Scientist: The target is ubiquitinyl hydrolase 1 from a viral metagenome: MSCLFNSLSHFIPENSFVLRQKICDYLLENKPIIDGLDTAFVLSMEQPNYIQQMRSTNTWGGGIEIQCACNLWELRVLVRNDRDHGRIIEFIPLSGKVSKTIRLYWTGGHYEPIRESHLEI

The starting antibody Fv is: VH: EVQLLESGGGLVQPGGSLRLSCAASGFTFSKYPMSWVRQAPGKGLEWVSSIGPGKDRTYYADSVKGRFTISRDNSKNTLYLQMNSLRAEDTAVYYCARLPRVILFFYVGEPVWGQGTTVTVSS VL: QAVLTQPASLSASPGASASLTCTLRSGINVGRRHIYWYQQKPGSPPQYLLRYYSDSYKQQGSGVPSRFSGSKDASANAGILLISGLQSEDEADYYCMIQQGAAEVFGGGTKLTVL

Predicted structure:
Amino acid sequence: MSCLFNSLSHFIPENSFVLRQKICDYLLENKPIIDGLDTAFVLSMEQPNYIQQMRSTNTWGGGIEIQCACNLWELRVLVRNDRDHGRIIEFIPLSGKVSKTIRLYWTGGHYEPIRESHLEI
Amino acid sequence: EVQLLESGGGLVQPGGSLRLSCAASGFTFSKYPMSWVRQAPGKGLEWVSSIGPGKDRTYYADSVKGRFTISRDNSKNTLYLQMNSLRAEDTAVYYCARLPRVILFFYVGEPVWGQGTTVTVSS
Amino acid sequence: QAVLTQPASLSASPGASASLTCTLRSGINVGRRHIYWYQQKPGSPPQYLLRYYSDSYKQQGSGVPSRFSGSKDASANAGILLISGLQSEDEADYYCMIQQGAAEVFGGGTKLTVL
Repeated sequence: MSCLFNSLSHFIPENSFVLRQKICDYLLENKPIIDGLDTAFVLSMEQPNYIQQMRSTNTWGGGIEIQCACNLWELRVLVRNDRDHGRIIEFIPLSGKVSKTIRLYWTGGHYEPIRESHLEI
Repeated sequence: EVQLLESGGGLVQPGGSLRLSCAASGFTFSKYPMSWVRQAPGKGLEWVSSIGPGKDRTYYADSVKGRFTISRDNSKNTLYLQMNSLRAEDTAVYYCARLPRVILFFYVGEPVWGQGTTVTVSS
Repeated sequence: QAVLTQPASLSASPGASASLTCTLRSGINVGRRHIYWYQQKPGSPPQYLLRYYSDSYKQQGSGVPSRFSGSKDASANAGILLISGLQSEDEADYYCMIQQGAAEVFGGGTKLTVL
């Protein structure tokens, strides 16, 4: 299920498959996702062959991929978690430079974009 | 209850070898990265080695690289540290520790430490 | 050049507050690191107290009283462990730690005496 990458493609002018591959390339180049931690170490703490599995459209994206997107496209990403009383989780680029803020909705099994028209309601 | 119990410490001569074990219970061992941390008598804490949930990703402090080998048997819920070419400066209490997992960019689980096992390297 | 620097000792009175500092080496920004804190009493293993990144990203250890809290002093490039309402059982060694690459790097520890 590519629901995170489909949601990101609403805000980034790339299709979800290309977004997924660019994020996986970012990880493969061992670029930082958490200050002071080696990215390869972080991925090894999750599972073996993390990047290879994440390239498949059958693999769910998560916070690691959101942070990659923040870094690659200078995004501030706000995720509303309805399973946690609507608590909002914020992701920002490691650089601190934010060009755009986007909002995602986590239903407990699915990511959806929060469109600008929904925000006006 | 999360529990970690180290064993295998003892007195050994310089150049000798020991194998430490850490029996884990109360959590899904195979999902968590693990580490060894040591403390020399009257000294502070020193990280020794870490291993990811998969056994192929291992990391070592420079002071032990090439001499120590961390491993795990997920079917037995056991962490190991093979210590070779032991030196006097390896004398310490060795602690087994569970590291937090990184899920959705949040650290899941807290660090948990065992009671320690004492290694003494002396002629 | 030590990565983390802690004062060797600190004394404080029962009922007062103690502020334990953990200063990061130049070139490592405290604002971008999770700071872990551990308590160790004589003859016992270290016990996890808390982890602090920001007020939005922090974790209290299981069973750790709320009078233990973390913060940061950006101008000093330091993590801070605050212990309020000091009790005699708070007398212990306190270690800070950061993850650096794949390593866990500990400070030298502070011996807190409650007089």

Where does it sit?

Colleague: Numbering each chain sequentially, the heavy chain covers target F41, V42, S44 and M45, and its CDR-H3 reaches target I89 and F91. The light chain meets the target's D35 to D38 loop, E90 and L94. All structures and binding changes here are computed predictions, not measurements.

Scientist: What does heavy-chain G52S do? That CDR-H2 glycine only grazes target S44.

Colleague: It is predicted to strengthen binding and becomes the incumbent, the design to build on. Serine brushes target F41 and S44, and heavy-chain V102 moves from target V42 to M45. The shifted pose may matter more than serine's own faint contacts.

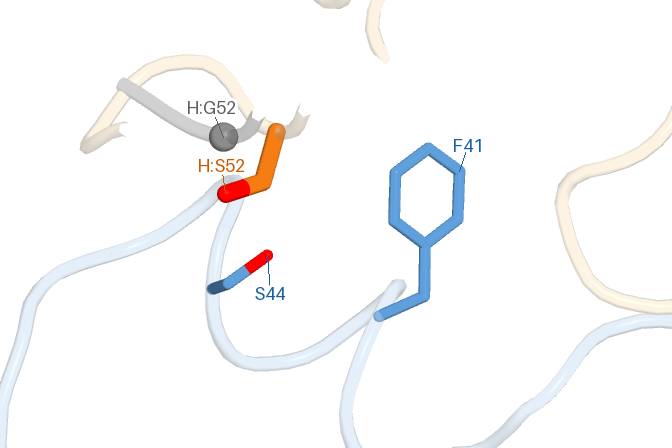
Heavy-chain G52S near target F41 and S44, with the old side chain gray, the new orange and target residues blue. The close-ups each come from a single predicted structure, whose polar contacts are dashed; the text follows the consensus of the predictions, so the two can differ.

Scientist: And heavy-chain F106P, in CDR-H3, where phenylalanine rests on target I89?

Colleague: Predicted binding is about the same, so the incumbent stays. In a shifted pose, proline meets target W106 and heavy-chain R101 forms a salt bridge with target E46, perhaps offsetting the lost ring.

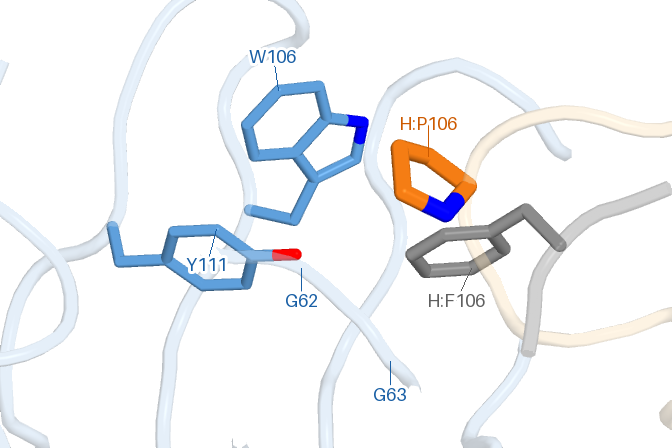
Heavy-chain F106P near target W106 and Y111, with the old binder laid onto the new pose.

Scientist: What about heavy-chain I103S with light-chain Q99Y? The isoleucine skims target E46, and the CDR-L3 glutamine lies against target L37.

Colleague: The pair is predicted to weaken binding. Serine makes a backbone hydrogen bond to target E46 and tyrosine keeps the L37 contact, so the contacts don't explain the decline.

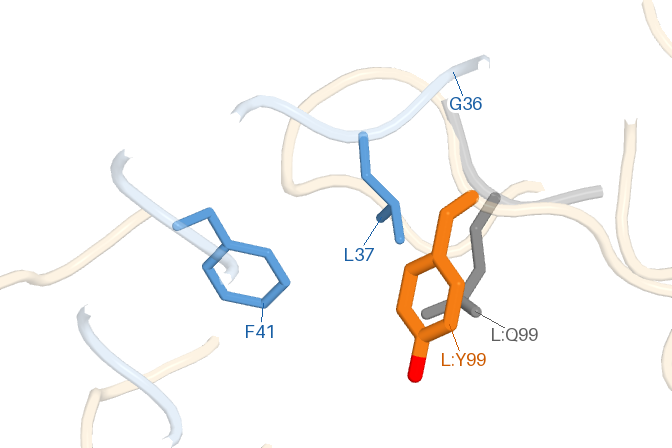
Light-chain Q99Y beside target G36, L37 and F41.

Scientist: Light-chain S56, in CDR-L2, has no steady target contact. How does S56W fare?

Colleague: Modelled binding weakens. Yet tryptophan lies against target L78, I88 and E90 and hydrogen-bonds to E90. Fitting so large a ring may cost more than those contacts return.

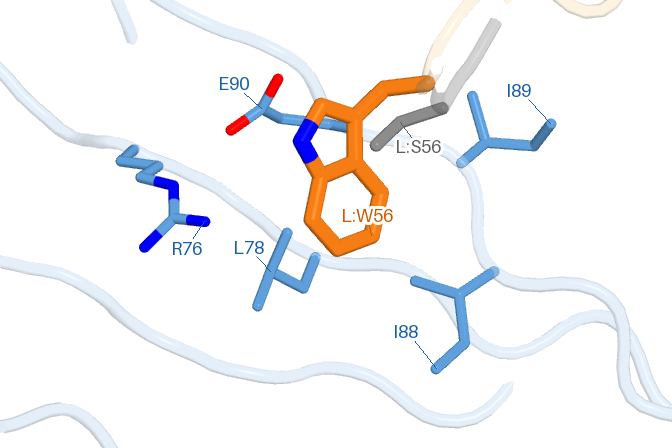
Light-chain S56W near target L78, I88 and E90, with the old binder laid onto the new pose.

Scientist: And light-chain R32M? This CDR-L1 arginine forms a salt bridge with target D35.

Colleague: It is predicted to weaken binding. Methionine touches target D35 and L94 but carries no charge. Light-chain R33 takes over the salt bridge, apparently without fully compensating.

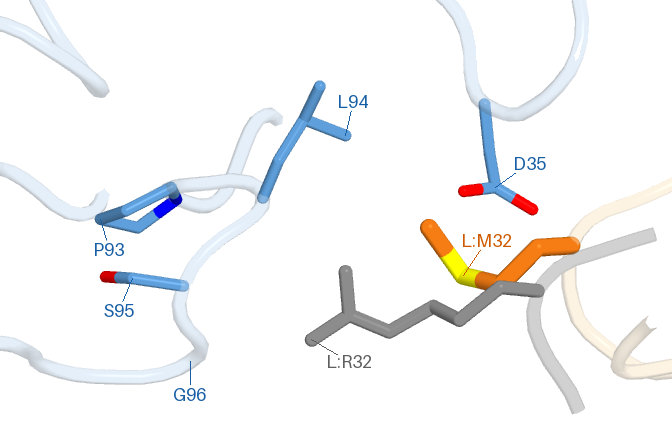
Light-chain R32M beside target D35 and L94.

Scientist: Suppose heavy-chain V102I comes with light-chain R33K. The valine contacts target M45, the arginine target D35.

Colleague: Predicted binding falls sharply. No reliable pose emerges, so there are no contacts to interpret. Both substitutions are chemically conservative, and neither can be blamed alone.

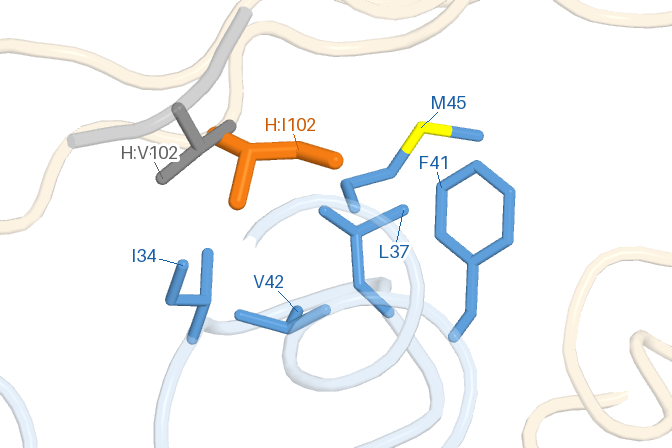
Heavy-chain V102I with target F41, V42 and M45.

Scientist: Heavy-chain F105 nestles among target I34, G63, I64, Q67 and F91. What happens with F105S?

Colleague: Expected binding hardly changes, and the incumbent stays. Serine has no steady contact, but the pose shifts, bringing heavy-chain S52 and R57 against target S44 and heavy-chain F106 against target V79. That rearrangement may compensate.

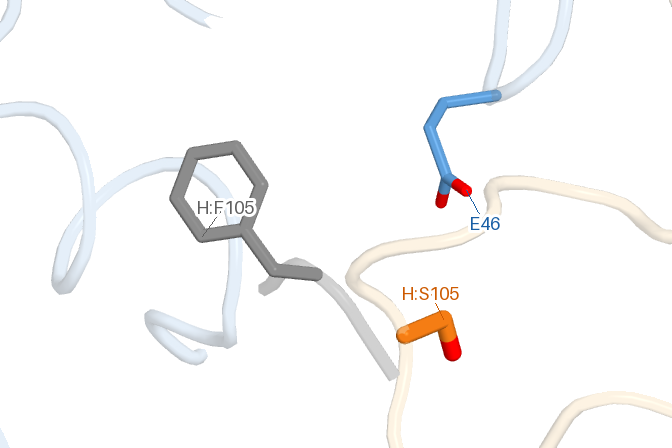
Heavy-chain F105S and target E46, with the old binder laid onto the new pose.

Scientist: How about light-chain R33A/G101V? The arginine leans on target D35, and the CDR-L3 glycine shares a backbone hydrogen bond with target G36.

Colleague: This variant is predicted to weaken binding greatly, and its pose is uncertain. Valine might crowd the backbone pairing, or alanine might remove useful charge near target D35.

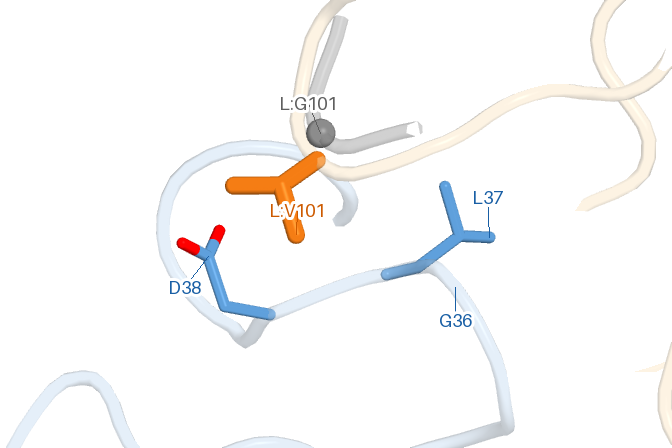
Light-chain G101V with target G36, L37 and D38.

Scientist: What of heavy-chain V102P with light-chain Y57D? The valine sits on target M45, while the CDR-L2 tyrosine has no steady partner in the incumbent.

Colleague: Together they are predicted to strengthen binding, and both carry forward. The pose shifts, with proline against target F41, V42 and M45 and aspartate just reaching target I89 and E90. A rigid, nonpolar ring plausibly suits that hydrophobic helix, though either substitution could be responsible.

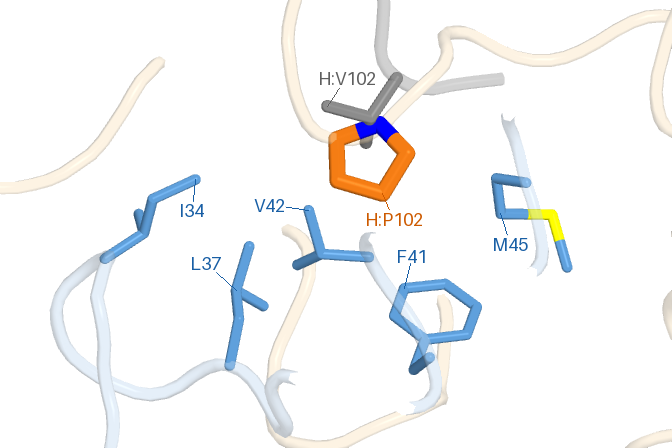
Heavy-chain V102P beside target F41, V42 and M45.

Scientist: And heavy-chain F105H with light-chain A102S? The phenylalanine now lies over target G62 and G63, and the CDR-L3 alanine touches target F41.

Colleague: Predicted binding stays roughly level, so neither is kept. Histidine settles against target I89 and F91, while serine still meets F41. CDR-H3 seems able to trade one set of contacts for another.

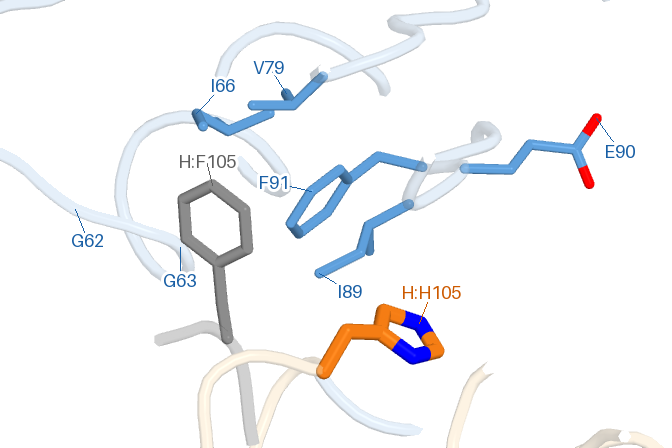
Heavy-chain F105H among target G62, G63, I89 and F91.

Scientist: What about light-chain Y53F/A102S? The CDR-L2 tyrosine grazes target I92, and the alanine again rests on target F41.

Colleague: Modelled binding strengthens, making this the incumbent. Phenylalanine presses against target E90 and I92, and serine keeps F41. Heavy-chain F105 also gains target W106, and heavy-chain F106 gains target G61 and G62. Dropping the hydroxyl may ease packing beside the target isoleucine, but Y53F never appears alone.

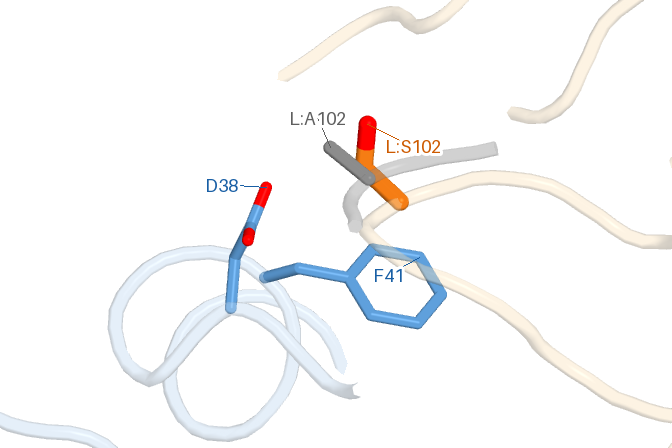
Light-chain A102S beside target D38 and F41.

Scientist: Consider heavy-chain I51W with light-chain R32L. The CDR-H2 isoleucine has no steady target contact; the arginine touches target D35 and hydrogen-bonds to the target L94 backbone.

Colleague: Binding is predicted to be much weaker, with no dependable pose. Leucine's side chain cannot make that hydrogen bond, and tryptophan might disturb CDR-H2, but both explanations are conjecture.

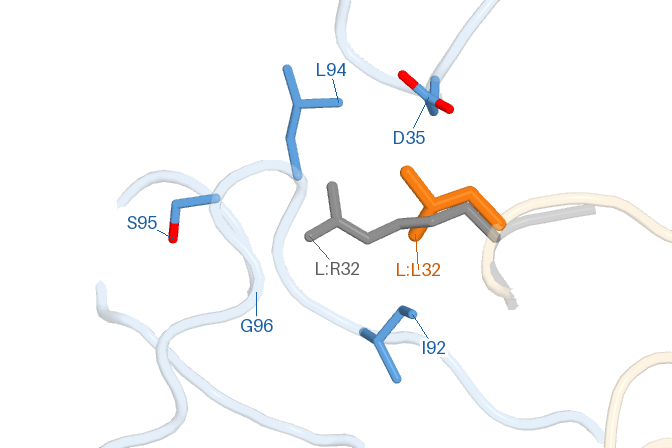
Light-chain R32L near target D35 and L94, with the variant laid onto the earlier design's pose.

Scientist: What if light-chain D57Y restores the tyrosine? The aspartate now contacts target I89 and E90 and hydrogen-bonds to the E90 backbone.

Colleague: That is predicted to weaken binding substantially. Tyrosine keeps only target I89, and CDR-H3 loses contacts with target G61, G62 and D84. This isolates the aspartate's value in the incumbent, where a short polar side chain probably fits the target strand better.

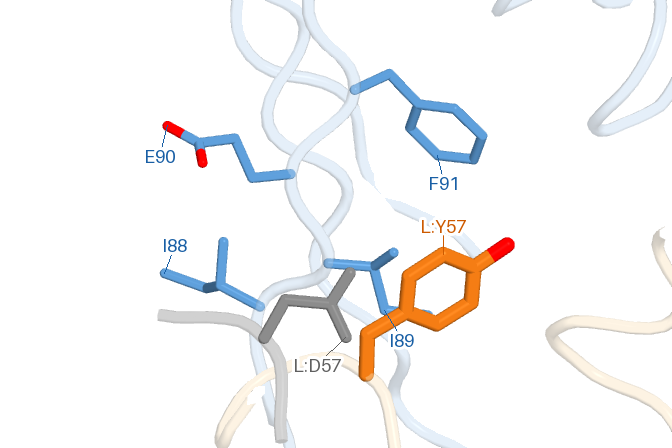
Light-chain D57Y beside target I89 and E90.

Scientist: And light-chain G31L/R32F, in CDR-L1? The glycine skims target I92, while the arginine engages target D35 and the L94 backbone.

Colleague: Expected binding drops steeply. Leucine still only skims target I92. Phenylalanine meets target D35, I92 and G96 but loses the hydrogen bond. As with methionine and leucine at light-chain 32, a nonpolar group may suit this polar spot poorly, though G31L could contribute.

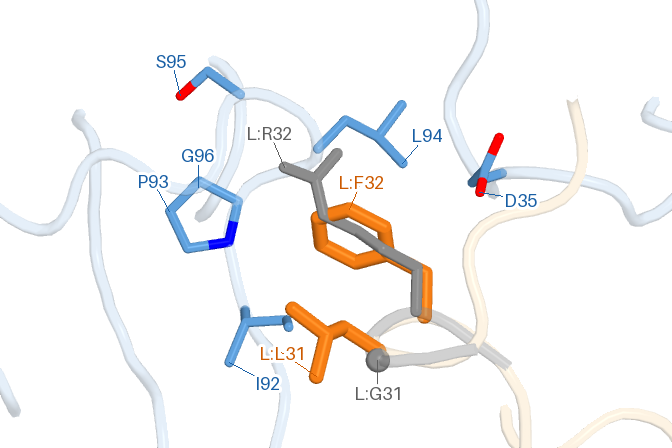
Light-chain G31L/R32F near target D35, I92, L94 and G96.

Scientist: Heavy-chain G54, in CDR-H2, just reaches target P48. What does G54Y do?

Colleague: It is predicted to strengthen binding and joins the incumbent. Tyrosine spreads across target E46, Q47 and P48. Its ring likely covers loop surface that glycine leaves open, without costing contacts elsewhere.

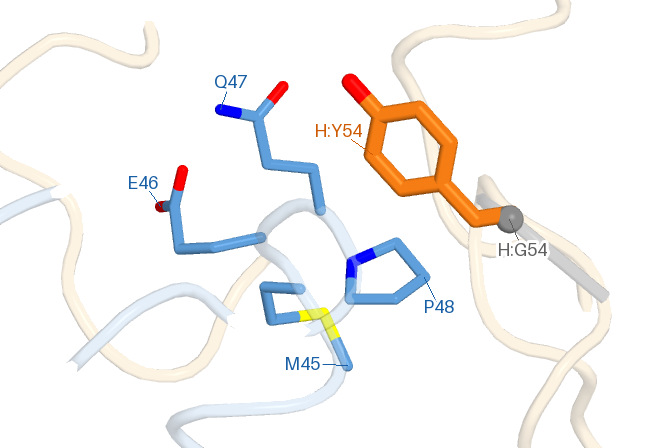
Heavy-chain G54Y beside target E46, Q47 and P48.

Scientist: How does light-chain Q99F/G101I compare? The glutamine now brushes target L37, and the glycine's backbone pairs with target G36 and D38.

Colleague: The prediction is far weaker binding. Phenylalanine contacts target L37, but isoleucine retains only the G36 bond. The pose shifts, and heavy-chain contacts with target F41 and S44 are lost. Added bulk may keep CDR-L3 from seating closely.

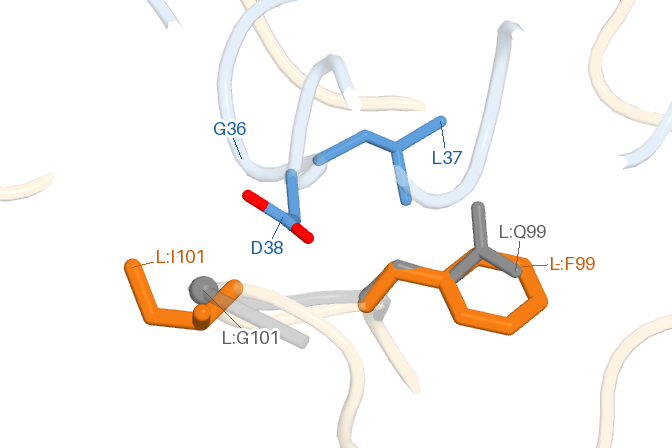
Light-chain Q99F/G101I near target G36, L37 and D38, with the old binder laid onto the new pose.

Scientist: And light-chain Q99W/S102V, where glutamine brushes target L37 and serine rests on target F41?

Colleague: These are predicted to weaken binding severely. Tryptophan contacts target L37 and F41, and valine keeps F41, but the heavy chain loses contacts with target M45, E46 and G63. Larger groups here may unsettle the neighboring loops.

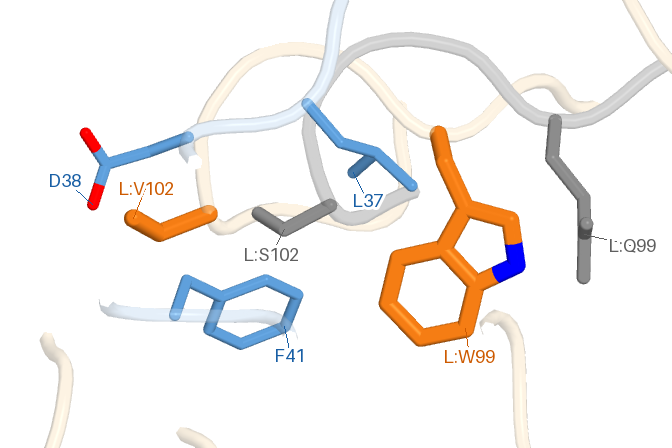
Light-chain Q99W/S102V beside target L37, D38 and F41.

Scientist: Which design comes out best overall?

Colleague: The one with heavy-chain G52S/G54Y/V102P and light-chain Y53F/Y57D/A102S. It has a confidently modelled interface and is predicted to bind far more strongly than the start: VH: EVQLLESGGGLVQPGGSLRLSCAASGFTFSKYPMSWVRQAPGKGLEWVSSISPYKDRTYYADSVKGRFTISRDNSKNTLYLQMNSLRAEDTAVYYCARLPRPILFFYVGEPVWGQGTTVTVSS VL: QAVLTQPASLSASPGASASLTCTLRSGINVGRRHIYWYQQKPGSPPQYLLRYFSDSDKQQGSGVPSRFSGSKDASANAGILLISGLQSEDEADYYCMIQQGSAEVFGGGTKLTVL

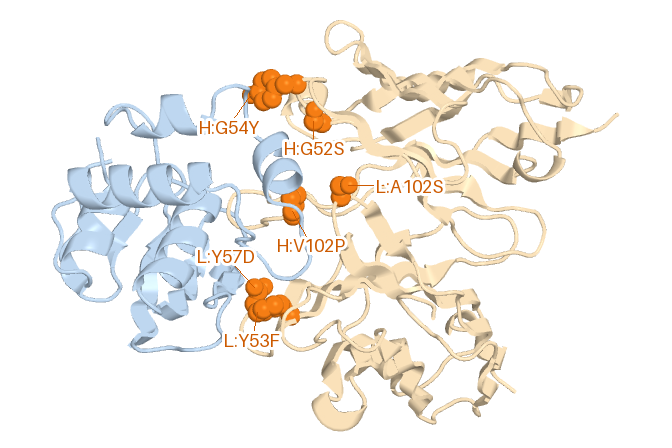
The final complex, with the target pale blue, the binder pale orange and side chains that differ from the start as orange spheres.

Scientist: So what does this target want from a binder?

Colleague: The predictions favor compact, nonpolar packing on the target's F41 to M45 helix, supplied by heavy-chain P33, P53 and P102. Alongside, they favor a small serine at heavy-chain 52 and tyrosine at heavy-chain 54, covering the adjoining target loop. Heavy-chain F105 and F106 reach target W106 and Y111, although both tolerate substitution in earlier incumbents.

Along the target's I88 to I92 stretch, they favor short, polar light-chain D57 and, less certainly, light-chain F53. At the acidic D35 to D38 target loop, they favor light-chain R32 and R33 for charge and hydrogen bonds, with light-chain G101 for backbone pairing and a small residue at light-chain 102.

They disfavor nonpolar replacements at light-chain 32, tryptophan at light-chain 56, and bulk at light-chain 99 and 101, though the evidence for those last two comes only from paired substitutions. Extra local contacts can accompany weaker predicted binding, so judge each substitution across the whole interface.